# Side-chain requirements of a minibinder for a Fusarium membrane protein

The target was an integral membrane protein from Fusarium.

Target sequence: MSFIYVNRAAHVASLLPALFGINLLTRPEATLESFQYTVPKDPEARSLVSGLARIYGSRNVVISFLLFNISLSGNRKLMSYGFLGAIGMALTDGFVAKAVIGDGQWQHWGFVPIVVGLLIGINYTS

Starting binder sequence: ETLLEILEEDPEFVEEAFSTNFSTYLSLVEKAKKSGLSDKEYKDFVAMAFSNFVGGFLISIFLHELER

All structures and effects described here came from computational prediction, and none was confirmed by experiment.

## Helix 3 and its flanking contacts

The first mutant combined E41L and M48I, and its predicted binding to the target was diminished. Both positions lay in helix 3 of the binder. In the starting design, E41 rested against the target's loop residues T38 and P40, while M48 reached the target's L32, L52 and A53. The mutant could not be placed reliably on the target, so its contacts were unknown. Leucine removed a charge beside the loop, and the shorter, branched isoleucine may have lacked the reach of methionine, but the two effects could not be separated. The starting sequence remained the working design.

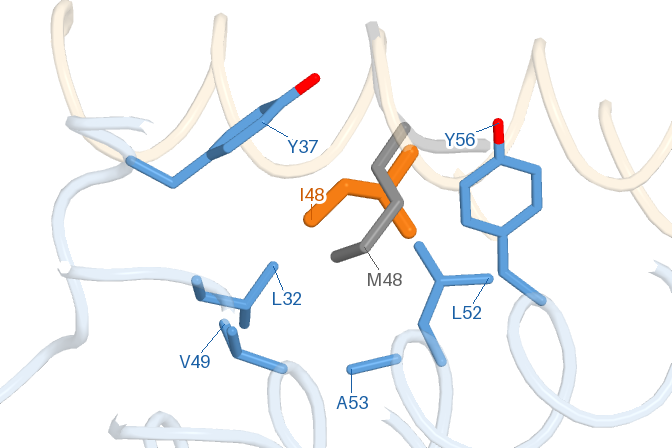
M48I laid onto the earlier design's pose near target L32, L52 and A53, with the old side chain in gray, the new one in orange and target residues in blue. Dashes in these pictures mark polar contacts in a single prediction; only those that persist from model to model count as bonds in the text.

The binder bearing D44Q was predicted to hold the target about as well as the working design. In helix 3, D44 lay against the target's Y37 and hydrogen-bonded to both the backbone and side chain of T38. The longer, neutral glutamine kept the Y37 contact and the backbone bond, gave up the side-chain bond and reached the target's V100. With small gains and losses elsewhere, this appeared to be an even exchange, and the mutation was not retained.

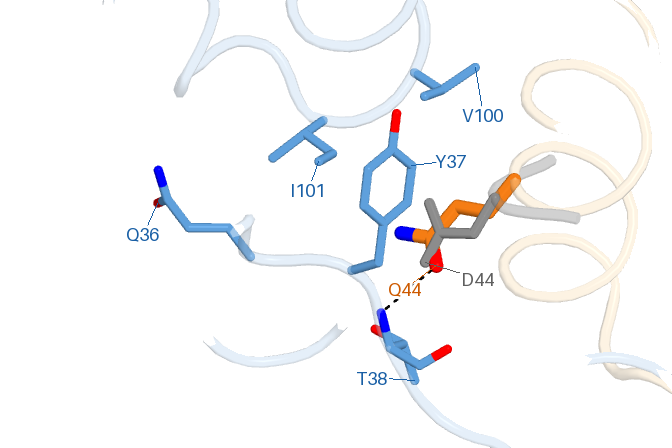
D44Q with target Y37, T38 and V100.

According to the model, N21H with E67R probably left recognition of the target intact. Position 21, in binder helix 2, only grazed the target's R59 as either asparagine or histidine. Position 67, near the end of helix 3, made no lasting contact with either charge. The binder's F50 gained a contact with target V96, but the mutated sites themselves seemed peripheral, and neither mutation was kept.

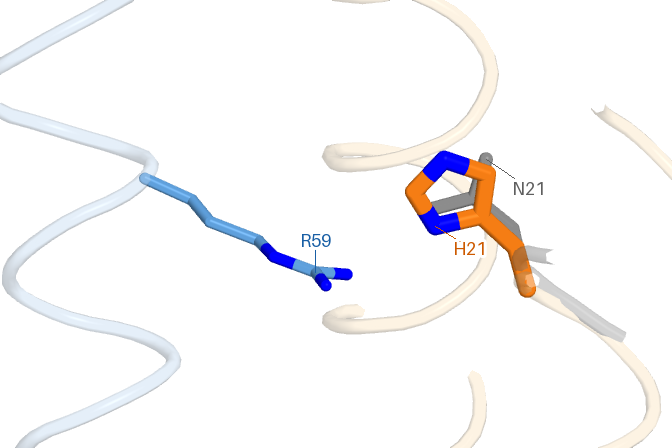
N21H beside target R59.

Mutant E5K showed weaker predicted binding. The glutamate, in binder helix 1, had only brushed the target's Y81, and the lysine mutant yielded no dependable model of the complex. So slight a contact did not explain the loss, although the charge reversal may have been unfavorable near the target's K77. The glutamate stayed.

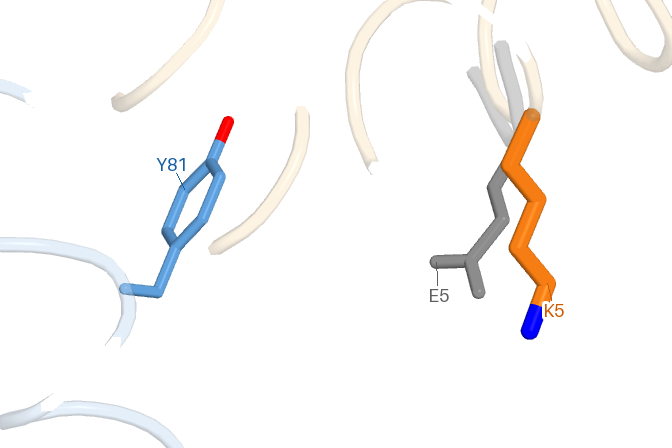
E5K beside target Y81.

With D44G, the binder was expected to adhere less well than the working design, and no reliable binding arrangement emerged. Glycine removed the side chain that had met the target's Y37 and hydrogen-bonded to T38, and it also tends to destabilize helices. Since glutamine had been tolerated, the position probably needed a hydrogen-bonding side chain more than a negative charge. The mutation was discarded.

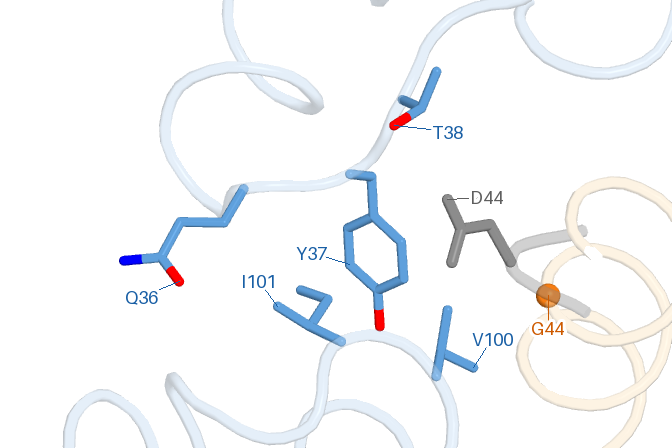
D44G with target Y37 and T38.

## The middle and ends of helix 3

In the model, N52M probably impaired recognition of the target. The binder's N52, midway along helix 3, sat against target L52, Y56 and R59, and hydrogen-bonded to R59 through both its side chain and its backbone. The mutant's position on the target was uncertain. Methionine might have suited the neighboring leucine and tyrosine, but it offered the arginine no comparable polar partner, which plausibly accounted for the loss. The asparagine was kept.

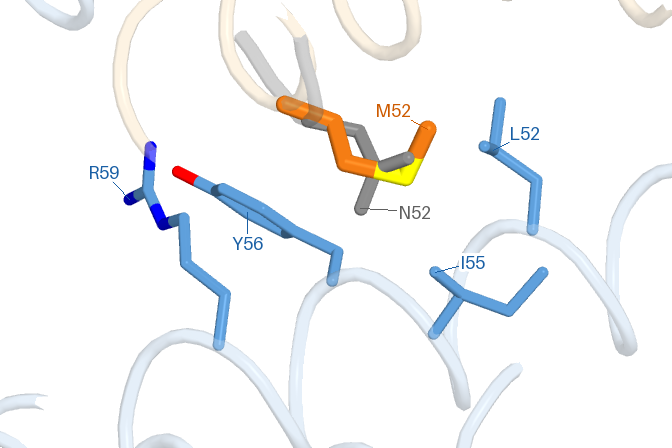
N52M among target L52, Y56 and R59.

The double mutant K43V and F62Q had reduced predicted binding and was set aside. Early in binder helix 3, K43 had made only glancing contact with target V100; farther along, F62 had lain against target L66 and G82. The mutant gave no trustworthy complex. A glycine leaves room on a helix surface for an aromatic ring, and polar glutamine would be a poor substitute there, but the loss of the lysine could also have contributed.

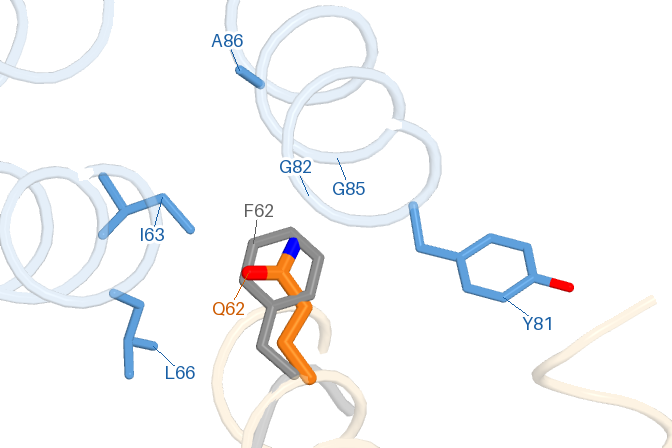
F62Q near target L66 and G82.

The binder carrying F53Y was predicted to attach more weakly than the working design, and it too was dropped. F53, in helix 3, had scarcely reached the target's R59, and the tyrosine mutant could not be positioned with confidence. The known contacts did not explain why an added hydroxyl group should matter.

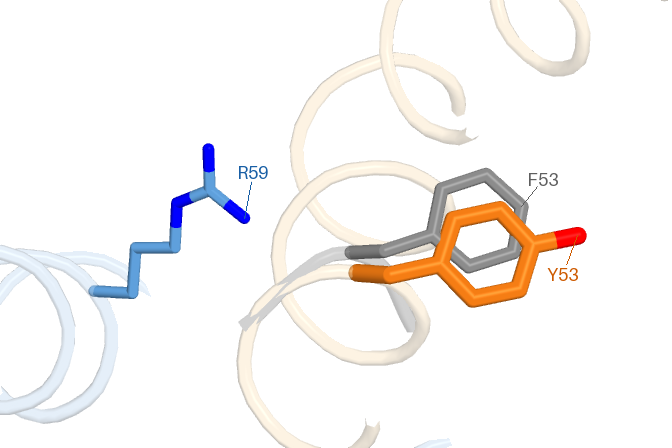
F53Y beside target R59.

By the same calculations, E41N probably impaired recognition. The binder's glutamate had lain along target T38 and P40, whereas the asparagine mutant had no well-defined placement. Asparagine is shorter, uncharged and less favorable in a helix. Both replacements tried here had removed the charge, consistent with a preference for glutamate, although only this one was tested alone. E41 remained.

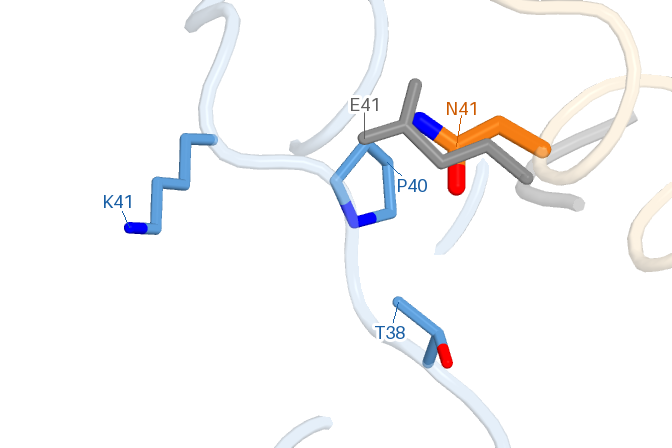
E41N with target T38, P40 and K41.

For the mutant combining A47I and S51F, computed binding was diminished. These small residues lay a turn apart on binder helix 3, with A47 against target V100 and S51 against Y56 and hydrogen-bonded to D93. No credible complex was obtained. Both mutations added bulk where the chains approached closely, and phenylalanine also removed the hydroxyl that partnered D93. Either could have been responsible, and neither was adopted.

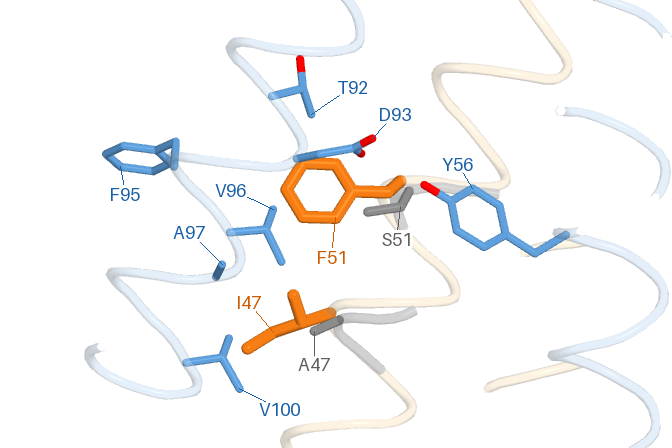
S51F and A47I laid onto the earlier design's pose, near target Y56, D93, V96 and V100.

The binder bearing A47G was predicted to grip the target better than the working design. Where alanine had pressed against target V100, glycine only skimmed V96 and V100. Binder L37 gained a contact with target A45, and binder M48 exchanged target A53 for Y37, while binder E41 lost its contact with T38. Removing the methyl group may have let the helix settle differently, outweighing the usual cost of a helical glycine. This mutant became the working design.

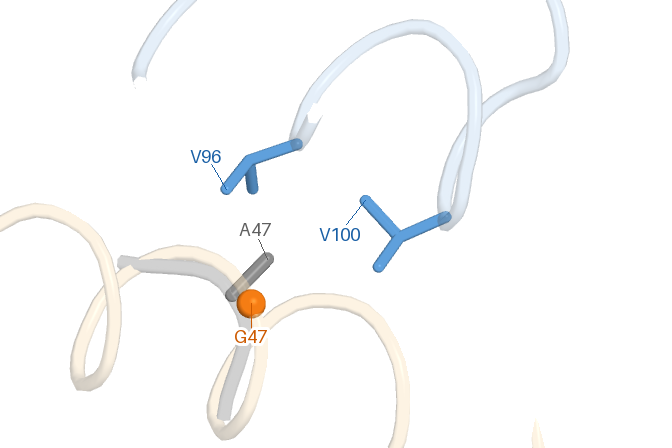
A47G facing target V96 and V100.

Per the model, D44Q together with N52D probably enhanced recognition. The binder's Q44 stayed against target Y37 and now hydrogen-bonded to the backbones of both T38 and V100, linking a target loop to a helix. Binder D52 kept the backbone bond to target R59 and added a salt bridge, though it lost contact with Y56. Nearby, binder K40 formed a hydrogen bond to T38, and binder K43 formed one to the backbone of target A99; binder M48 and L66 lost contact with target L32 and I70, respectively.

The earlier neutral result for D44Q made the new charge pair an attractive explanation. However, that test had preceded A47G, and N52D was never examined alone, so the gain belonged to the pair. Both mutations were carried forward.

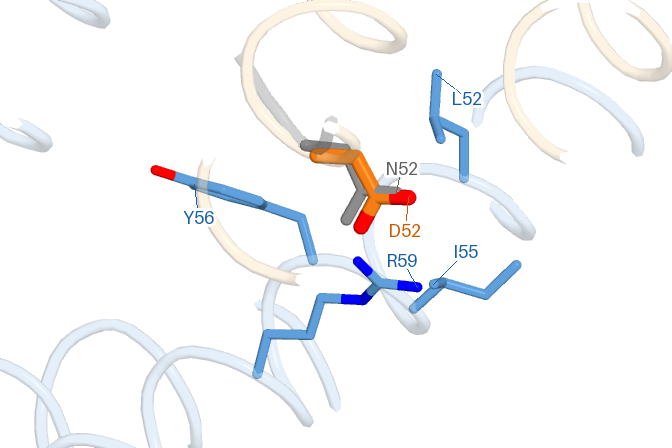
N52D among target L52, Y56 and R59.

## The amino terminus and the target's loop

Mutant E1G showed enhanced predicted binding. The binder's terminal glutamate had made no persistent contact, and glycine came only lightly against target Y81. Elsewhere, binder E5 formed a hydrogen bond to Y81, M48 regained target L32, and F62 reached target G85. The benefit was therefore probably indirect, perhaps because a smaller, uncharged residue let helix 1 sit more favorably. G1 joined the working design.

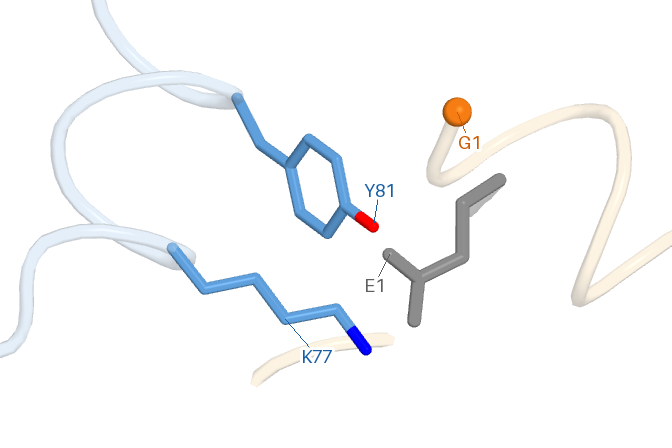
E1G near target K77 and Y81.

With Q44V, the binder was predicted to hold the target far less well than the working design. Valine still touched target Y37 but lost the contact with V100 and the bonds to the T38 and V100 backbones. The hydrogen bonds from binder K40 and K43 disappeared too, as did the contact between binder F62 and target G85. Like glycine, valine has no side-chain hydrogen-bonding group, which supported the inference that a polar residue here organized the surrounding contacts. Q44 was retained.

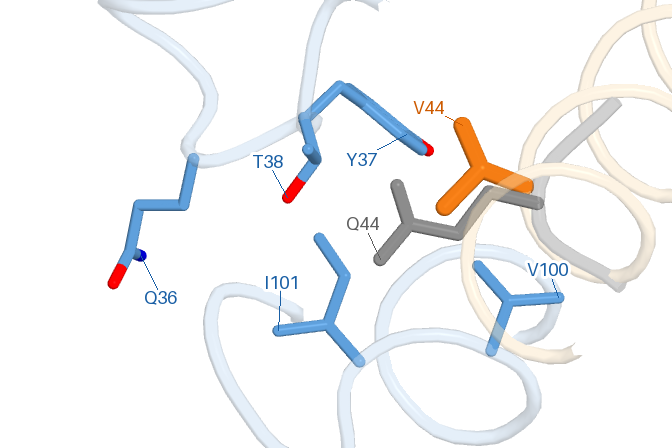
Q44V with target Y37, T38 and V100.

## Helix 2 and the adjoining loop

The model suggested that S35A probably left recognition intact. In the binder loop after helix 2, serine had grazed target A45 and L48, and alanine did the same while also approaching D42. Binder F62 traded target G85 for I70, and the bond between binder E5 and target Y81 was lost. The serine hydroxyl appeared dispensable, but removing it brought no advantage, and the working design was unchanged.

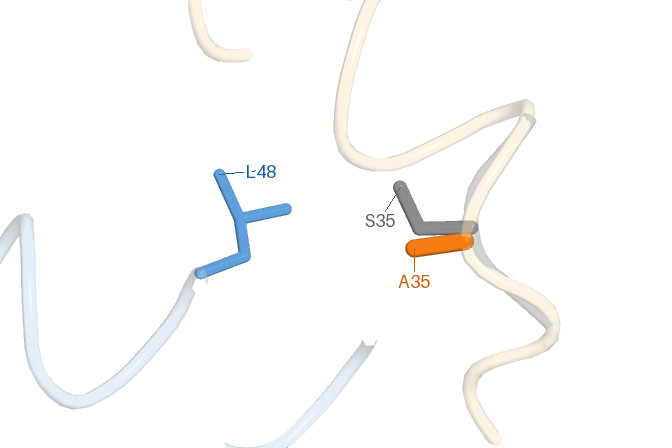
S35A beside target L48.

In mutant A32G, predicted binding was preserved. This position in binder helix 2 lay just within reach of target L48 with either residue. Contacts shifted along helix 3: binder L63 gained target L66, for example, while binder L58 lost M89 and D52 lost its backbone bond to R59. The changes seemed to balance, and the alanine stayed.

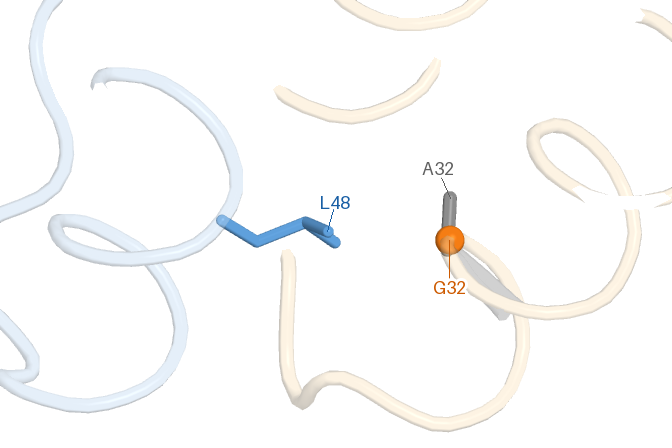
A32G beside target L48.

The binder bearing T24F and E67L was expected to bind more tightly than the working design. In helix 2, T24 had made no stable contact, whereas phenylalanine reached the target's I55, adding a hydrophobic contact from outside helix 3. Binder position 67 still had no steady partner, but nearby, binder F62 gained target L67, and binder L63 and L66 both gained target L66. Contacts from binder F62 to target G85 and from binder E65 to target L78 were lost. The new aromatic contact was the more direct explanation, but an indirect effect of the leucine could not be excluded. Both mutations were kept.

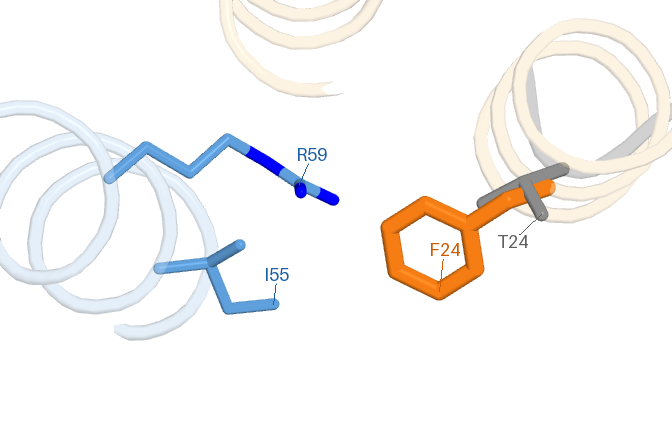
T24F near target I55 and R59.

## The interface as a whole

This mutant was the best design overall, with far better predicted binding than the start and a confidently modelled interface. It carried E1G, T24F, D44Q, A47G, N52D and E67L.

Final binder sequence: GTLLEILEEDPEFVEEAFSTNFSFYLSLVEKAKKSGLSDKEYKQFVGMAFSDFVGGFLISIFLHELLR

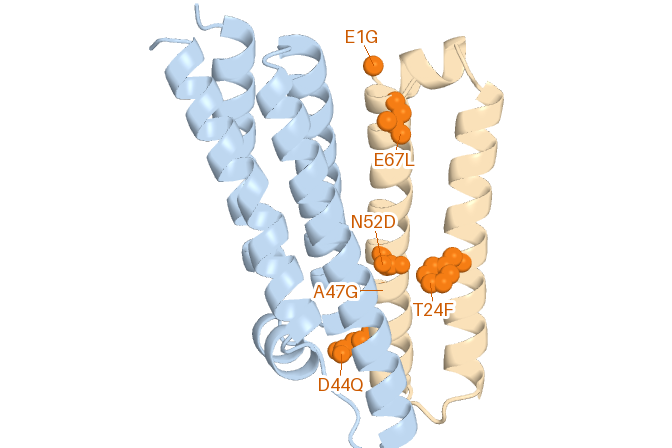
The final complex, with the target in pale blue, the binder in pale orange and side chains that differ from the start as orange spheres.

The predictions favored a binder whose helix 3 carried most of the interface through hydrophobic contacts and well-placed polar groups. Binder F45 and M48 covered the target surface around L32, L48, V49 and L52, with F24 extending the coverage to I55. Binder L58, I59, F62, L63 and L66 met the nonpolar stretch formed by target V62, I63, L66, L67, I70, G82, G85 and M89. Most of these binder residues were never varied, so their importance rested on the modelled structure.

Among the polar positions, the predictions favored glutamine at binder 44, able to reach the target's T38 and V100 backbones, together with aspartate at 52 opposite target R59. They also favored keeping glutamate at 41 beside target P40, glutamate at 5 near target K77 and Y81, and a small hydrogen-bonding residue at 51 facing target D93. Glycine was preferred at binder 47, opposite target V96 and V100, and at position 1.

The changes to avoid were loss of the polar side chain at binder 44 or 52, lysine at 5, asparagine at 41 and tyrosine at 53. Added bulk at 47 and 51, isoleucine at 48 and a polar residue at 62 were also disfavored, although each was tested only as part of a pair.